Engineer: The target is a PqqD family protein from Lactobacillales, possibly one domain of it: MFELLLDTEFLTFSDQAVLVKEGYIFEINETGEEIIRMIIKGNDIDDIKLYLFEKFNVVDKHELDNDVDNFVEFLLKNELARRVL

The starting antibody Fv, numbered sequentially along each chain, is: VH: EVQLVESGPALVKPTQTLTLTCSFSGFSLSTRGIALSWIRQPPGKALEWLALIYLTEDSKYITYSSSLKTRLTISKDTSKSQVVLTMTNMDPVDTATYYCARSVYDRSRFSDSFDLWGRGTLVTVSS VL: QPVLTQPPSASGTPGQRVTISCSGSSSNIGRYGVSWYQQVPGTAPKLLIYGDDERPSGVPDRFSGSKSATSASLAISGLQSEDEADYYCAAETSSLGEYFVFGGGTKLTVL

Modelled complex:
């Protein structure tokens, strides 16, 4: 469904995760990090929403779905990822 | 025939750099979520995960054991069906059997597991 | 201070049921799948259980797995002498630390 572009690097530090592209650094939180790991493994957005809802003990499903959609939109807008048919 | 084969020196002197190669064959890289790890086991002791690299061509994701990351480098050459681990500044405590292992991702369970292991290669670091 | 803690040993007699525990946390066992590995002395580990409770093809159904929010368990029913081996649990962790961790291993003796 999605894949990181080949020139997007995913780096982790002791207390921070980032995406790096063309000298730009994009800080991401724990939820964003988990979304990136699931994209790398080949999950689609519905898989990601289901996983996060079930595994992270989320109370507000609407807020979760919106946060996932916004993060994916952020990835697409910044050319960090692309849709794959 | 699906295989992983480790190769490298059986004996390394303290302070030297260890280079291990894992040659893989017999499985498709078109499926996402296939990765290769190095895992070591000192004689009579527990398994210790060292590093992981995804084998699919569309991924550059690499990760290392946090305690050893300054000493480890993992790389791949998919055209040669090889993954290479380099570990610097070897010490007698690094004496272990070194395995390469394939992990596969199960989307229905959202989980990884090591479903294929090499036979391992013993590396002795002489004091 | 291992991330996943297993008892160092376990034992049983042929035909009995034995369980091996794996204690972790909500941030590893609670979030990610657990796998179990059998290692016969002198050989490489072999996958027994993945995704908490699934058996790969060729693993007898007398091996079973389960978990709670912070721990996992491997059960071996109808214990056989060939089950004498070391057993390891494994789990993913967050990428800010170890990506994979193994438990310390449990040596199973069949009396």
């Amino acid at each position: 469904m999605f894949e990181l572009l080949l020139d997007t690097e995913f780096l982790t530090f002791s207390d921070q995760a980032v995406l790096v592209k063309e000298g730009y650094i994009f800080e991401i939180n724990e939820t964003g990090e988990e979304i990136i790991r699931m994209i790398i493994k080949g999950n689609d957005i519905d898989d990601i929403k289901l996983y996060l809802f079930e595994k992270f003990n989320v109370v507000d499903k609407h807020e979760l779905d919106n946060d996932v959609d916004n993060f994916v939109e952020f990835l697409l807008k910044n050319e960090l990822a692309r849709r794959v048919l | 025939e699906v295989q992983l084969v480790e190769s490298g020196p059986a004996l390394v002197k303290p302070t030297q750099t260890l280079t291990l190669t894992c040659s893989f064959s017999g499985f498709s890289l078109s499926t996402r979520g296939i990765a290769l790890s190095w895992i070591r086991q000192p004689p009579g002791k527990a398994l210790e995960w060292l590093a992981l690299i995804y084998l699919t061509e569309d991924s550059k994701y690499i990760t290392y054991s946090s305690s050893l990351k300054t000493r480890l480098t993992i790389s791949k050459d998919t055209s040669k069906s090889q993954v290479v681990l380099t570990m610097t500044n070897m010490d007698p405590v690094d004496t272990a059997t070194y395995y390469c292992a394939r992990s596969v991702y199960d989307r229905s369970r959202f989980s990884d597991s090591f479903d294929l292991w090499g036979r391992g290669t013993l590396v002795t670091v002489s004091s | 201070q291992p991330v996943l803690t297993q008892p160092p040993s376990a034992s049983g007699t042929p035909g009995q049921r034995v369980t091996i525990s794996c204690s972790g946390s909500s941030s590893n066992i609670g979030r990610y799948g657990v796998s179990w590995y059998q290692q016969v002395p002198g050989t490489a580990p072999k996958l027994l259980i993945y995704g908490d409770d699934e058996r790969p093809s060729g693993v007898p159904d007398r091996f079973s797995g389960s978990k709670s929010a912070t721990s996992a368990s491997l059960a071996i029913s109808g214990l056989q002498s060939e089950d004498e081996a070391d057993y390891y649990c494994a789990a993913e962790t967050s990428s800010l630390g170890e990506y994979f961790v193994f438990g310390g291993g449990t040596k199973l003796t069949v009396l």

Where does it sit?

Analyst: Mainly on the target's helices, around E33, E34, R37, K41, D47 and Y51, with the heavy chain also reaching E3 and F10. Residues marked heavy or light are the antibody's; the rest are the target's. All structures and binding effects here are model predictions, and experiments might show otherwise.

Engineer: The first mutant combines light G30R and light S94R. The glycine grazes K55, and the serine has no steady contact. What happens?

Analyst: The pair is predicted to be advantageous and becomes the best design so far. Light R30 hydrogen-bonds to N57 and the E54 backbone. Light R94 forms a salt bridge with E34 and lies against R37, despite their like charges. Longer side chains probably help by reaching new polar partners, though either mutation could be responsible.

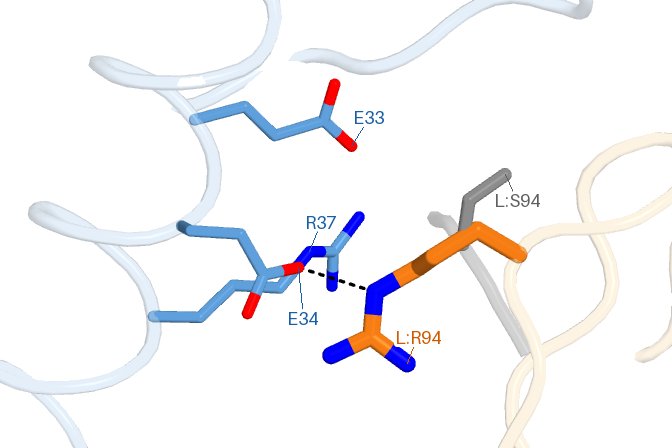
Light S94R near target E33, E34 and R37, with the old side chain gray, the new one orange and target residues blue. Only one of the repeated predictions is pictured each time, with dashes for its possible hydrogen bonds; some don't hold up in repeat predictions, and the text doesn't count them.

Engineer: What about heavy R107P with light R31F? Heavy R107 pairs with D44 and D47, while light R31 pairs with E30, bonds to Y51 through backbone and rests on F56.

Analyst: That is predicted to be severely damaging. The proline only brushes N43, and the phenylalanine lies against K55 and F56. Nonpolar contact apparently cannot replace the salt bridges to two acidic patches.

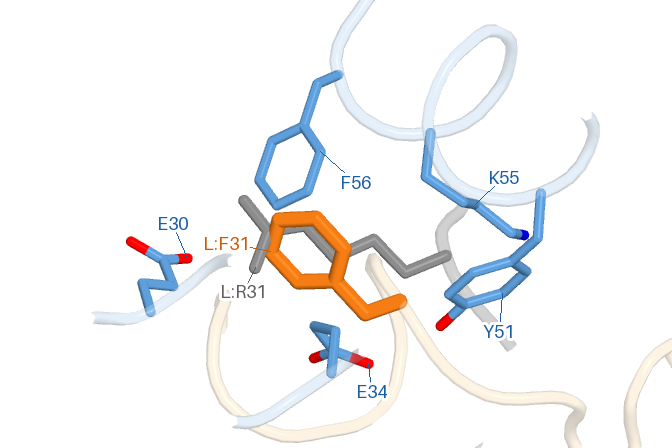
Light R31F with target E30, E34, Y51, K55 and F56.

Engineer: Take heavy D58S and heavy S111A. The aspartate sits near the like-charged E3, and the serine has no lasting contact.

Analyst: This mutant is predicted to be advantageous, so both mutations carry forward. Heavy S58 skims E3, L4 and L6, heavy A111 stays out of contact, and light R94 switches its salt bridge from E34 to E33. Relief of repulsion with E3 is the likeliest reason, though it is not isolated.

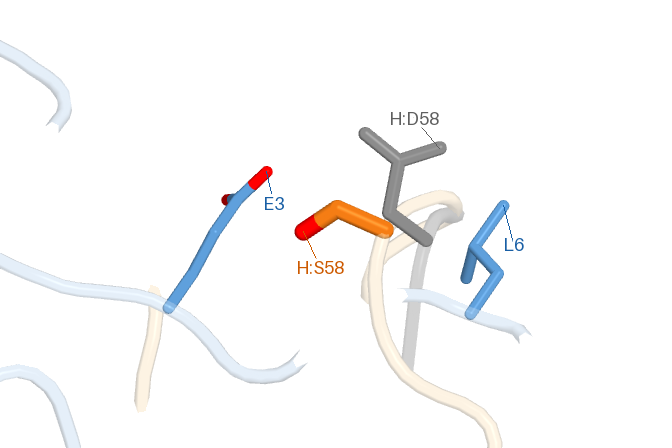
Heavy D58S beside target E3 and L6.

Engineer: And light R31S with light R94T? The first arginine contacts E30, Y51 and F56; the second lies against E30 and pairs with E33.

Analyst: Together they are predicted to be damaging. Light S31 keeps only the backbone bond to Y51, and light T94 hardly reaches the helix. Short, neutral side chains probably leave its glutamates without partners.

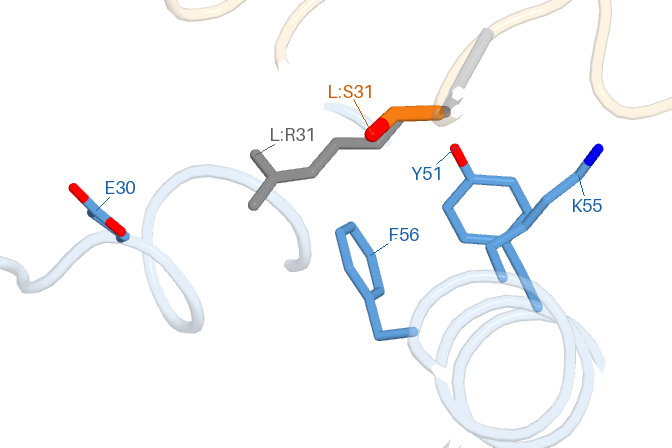
Light R31S with target E30, Y51, K55 and F56.

Engineer: How do heavy S58F and light L96V fare? The serine lightly touches E3, L4 and L6, and the leucine grazes S14.

Analyst: The combination is predicted to be damaging. Heavy F58 meets E3 and R82 and bonds backbone to backbone with L6, while light V96 brushes T12. However, heavy R32 loses its bond to the F2 backbone and heavy K60 leaves L6, so the ring may displace its neighbours.

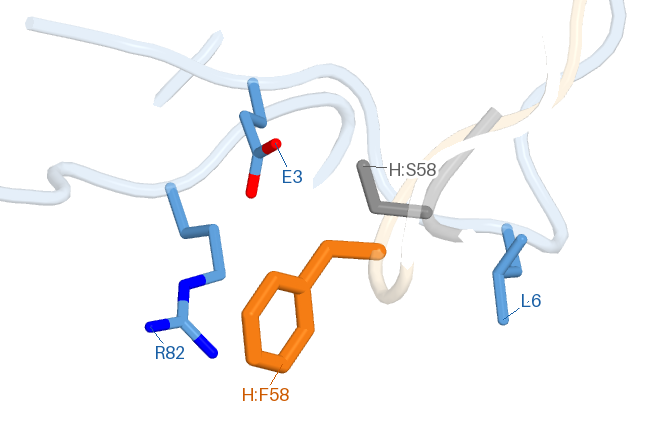
Heavy S58F among target E3, L6 and R82.

Engineer: Consider heavy Y105E with light R94Y. The tyrosine covers K41 and N43 and hydrogen-bonds to N43; the arginine contacts E30 and E33.

Analyst: This one is predicted to be highly damaging, and the antibody docks differently. Heavy E105 still reaches K41 and N43, but light Y94 lies against F10, L11 and R37, with a backbone bond to T12. Losing the E33 salt bridge may contribute, though the changed pose obscures the cause.

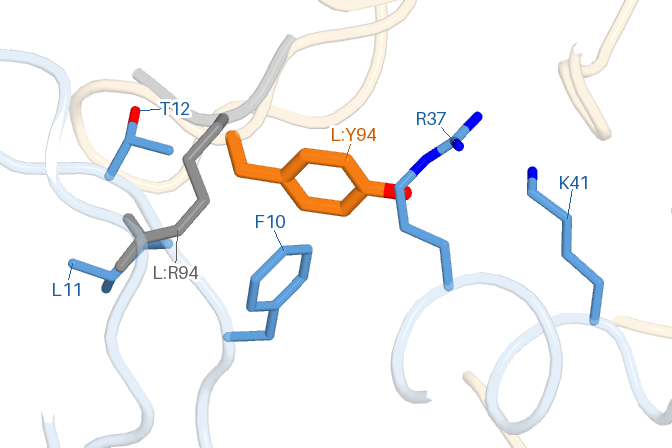
Light R94Y with target F10, L11, T12, R37 and K41, the old binder laid onto the new pose.

Engineer: What of light L96M and light Y99F, where the leucine grazes S14 and the tyrosine leans on R37?

Analyst: They are predicted to be tolerated, with essentially no change, and are not kept. Light M96 still skims S14, and light F99 contacts R37 and K41. The ring seems to matter more than its hydroxyl.

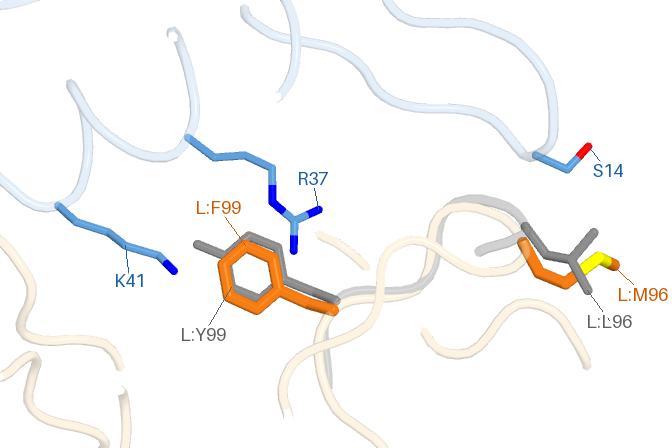
Light Y99F and light L96M with target S14, R37 and K41.

Engineer: Now heavy F110K with light Y32L. The phenylalanine nestles among M38, D47, L50 and Y51, and the tyrosine touches and hydrogen-bonds to E34.

Analyst: The effect is predicted to be severely damaging, with no reliable placement of the antibody. Lysine plausibly suits that largely hydrophobic patch poorly, and leucine cannot supply the hydrogen bond.

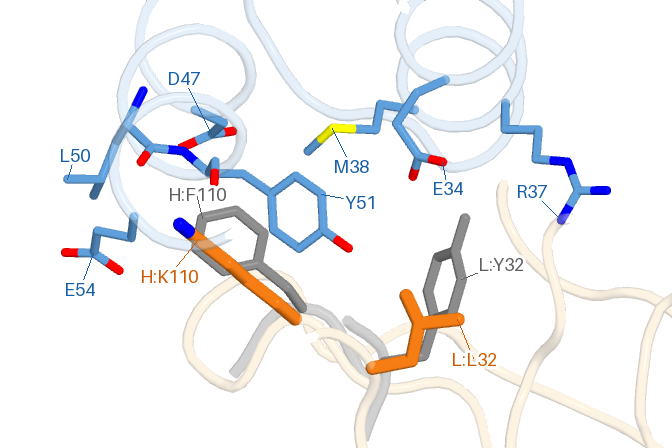
Heavy F110K and light Y32L, laid onto the earlier design's pose, with target E34, R37, M38, D47, L50, Y51 and E54.

Engineer: Suppose heavy Y54K accompanies light Y32I. These tyrosines contact I40 and E34, respectively.

Analyst: That too is predicted to be strongly damaging, and the docking is too uncertain to read contacts from. Both mutants lacking light Y32 fare badly, hinting that it matters, but each also trades a heavy-chain aromatic for lysine.

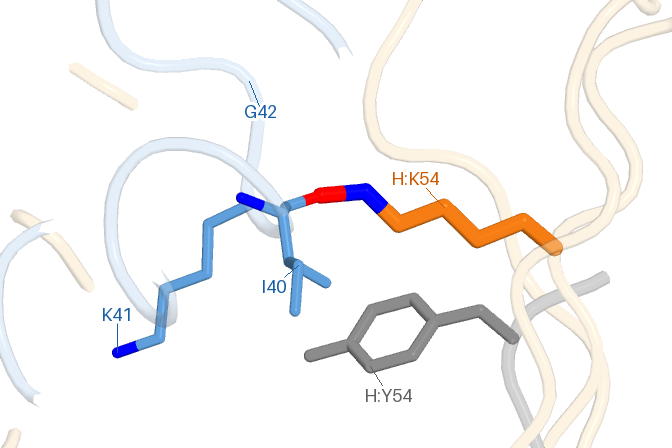
Heavy Y54K near target I40, K41 and G42.

Engineer: What if heavy S58F comes with heavy R107N? The serine skims E3, L4 and L6; the arginine bridges D44 and D47.

Analyst: The pairing is predicted to be very damaging. Heavy F58 rests on E3, heavy N107 scarcely reaches N43 and D47, and heavy F110 loses L50. The drop exceeds that of the other heavy S58F mutant, which points toward the missing salt bridges.

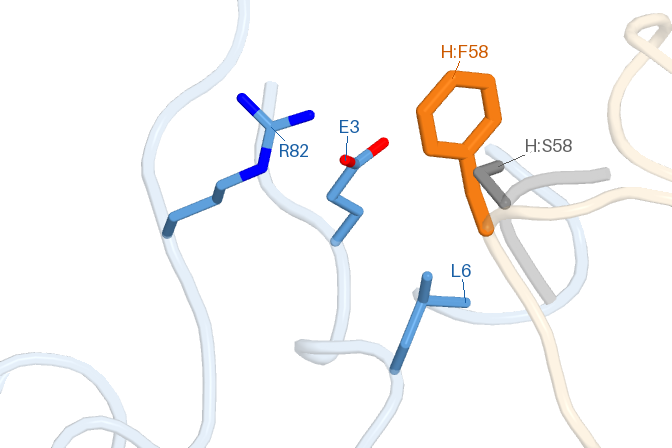
Heavy S58F beside target E3, L6 and R82.

Engineer: How about light R31T and light Y99R? The arginine engages E30, Y51 and F56, and the tyrosine rests on R37.

Analyst: This mutant is predicted to be damaging. Light T31 retains only F56. Light R99 gains a salt bridge with E33 but sits against the like-charged R37, and heavy R107 loses D44. The new charge pair apparently does not cover those costs.

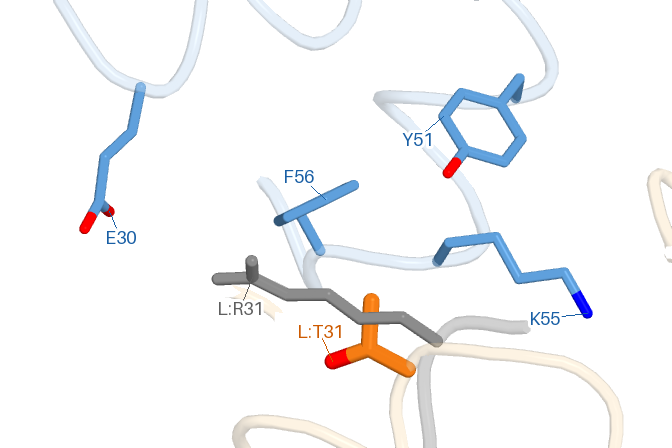
Light R31T with target E30, Y51, K55 and F56.

Engineer: Take heavy Y61I with heavy R107G. The tyrosine lies across F10 and I40, and the arginine pairs with D44 and D47.

Analyst: A strongly damaging effect is predicted, and no dependable pose emerges. Glycine cannot form those salt bridges, and isoleucine may be too short for the hydrophobic patch. Their shares cannot be separated.

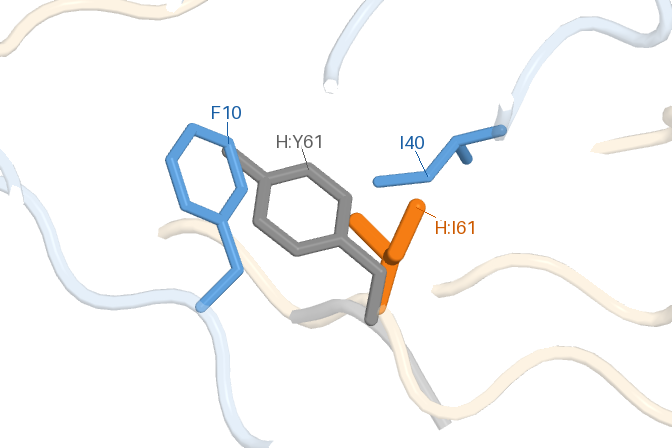
Heavy Y61I, laid onto the earlier design's pose, with target F10 and I40.

Engineer: And heavy T56L with heavy K60N? The threonine has no steady partner, and the lysine touches L6.

Analyst: These are predicted to be advantageous and join the best design so far. Heavy N60 still touches L6 and adds hydrogen bonds to the L6 and T8 backbone. Heavy L56 grazes E3, and heavy S58 now bonds to E3, although light R30 loses N57. The amide probably suits the loop's exposed backbone, but the leucine may also contribute.

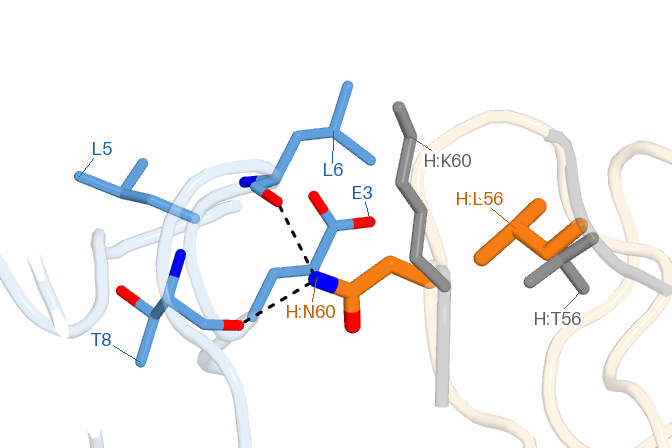
Heavy K60N and heavy T56L with target E3, L5, L6 and T8.

Engineer: What do heavy R32K and light R31K do? Heavy R32 pairs with E3 and touches G42; light R31 contacts E30, Y51 and F56.

Analyst: The swaps are predicted to be damaging. Both lysines keep those contacts, and heavy K32 adds a bond to the F2 backbone, so the contacts do not explain the result.

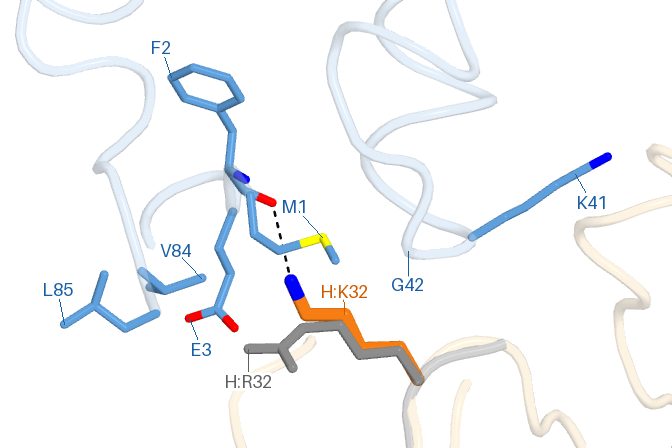
Heavy R32K with target M1, F2, E3, K41, G42, V84 and L85.

Engineer: Then heavy R107T with heavy F110N? The arginine bridges D44 and D47, and the phenylalanine contacts M38, D47, L50 and Y51.

Analyst: This is predicted to be severely damaging, and the pose shifts. Heavy T107 merely touches D47, heavy N110 contacts and hydrogen-bonds to Y51 alone, and heavy Y61 loses F10. Giving up both charge pairing and hydrophobic contact likely loosens the loop's hold.

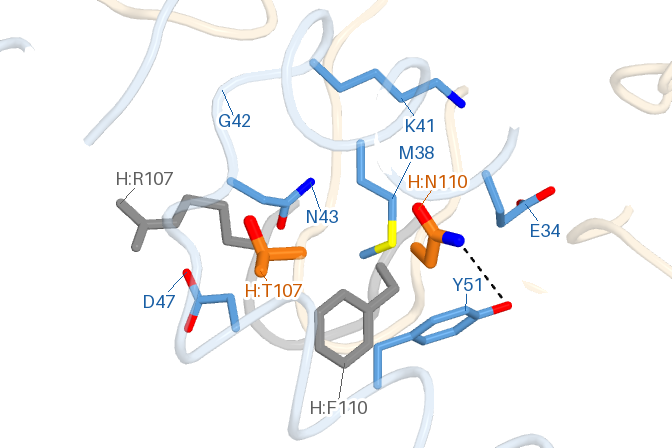
Heavy F110N and heavy R107T with target E34, M38, K41, G42, N43, D47 and Y51.

Engineer: Which design comes out best overall?

Analyst: The one carrying light G30R and S94R with heavy T56L, D58S, K60N and S111A. It is predicted to be strongly advantageous over the start, with a confidently modelled interface: VH: EVQLVESGPALVKPTQTLTLTCSFSGFSLSTRGIALSWIRQPPGKALEWLALIYLLESSNYITYSSSLKTRLTISKDTSKSQVVLTMTNMDPVDTATYYCARSVYDRSRFADSFDLWGRGTLVTVSS VL: QPVLTQPPSASGTPGQRVTISCSGSSSNIRRYGVSWYQQVPGTAPKLLIYGDDERPSGVPDRFSGSKSATSASLAISGLQSEDEADYYCAAETRSLGEYFVFGGGTKLTVL

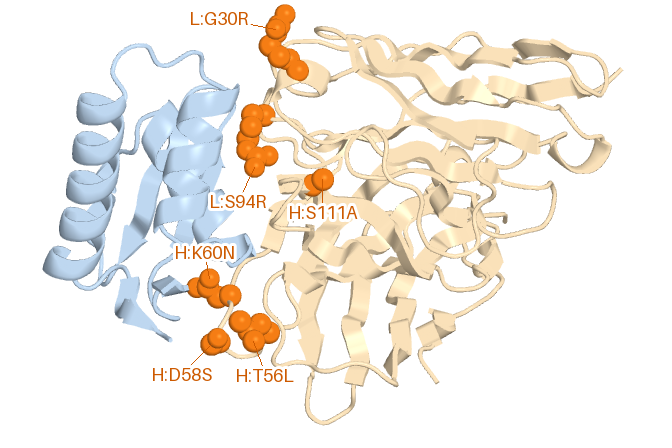
The final complex, with the target pale blue, the binder pale orange and side chains that differ from the start as orange spheres.

Engineer: So what does this target want from a binder?

Analyst: The predictions favor arginines facing its acidic patches: heavy R107 at D44 and D47, heavy R32 at E3, light R31 at E30, and light R94 at E33 or E34. Heavy D112 and light E92 pair with K41.

They also favor aromatics: heavy F110 at M38, L50 and Y51, heavy Y54 and Y61 around I40 and F10, heavy Y105 at K41 and N43, light Y32 at E34, and either tyrosine or phenylalanine at light 99 against R37. Near the target's N-terminus, compact neutral hydrogen bonders, heavy S58 and N60, appear to fit best.

They argue against an acid or a bulky ring at heavy 58, replacing those arginines even with lysine, and exchanging the aromatics for charged or smaller residues. Because the mutations all come in pairs, each single-position preference remains an inference.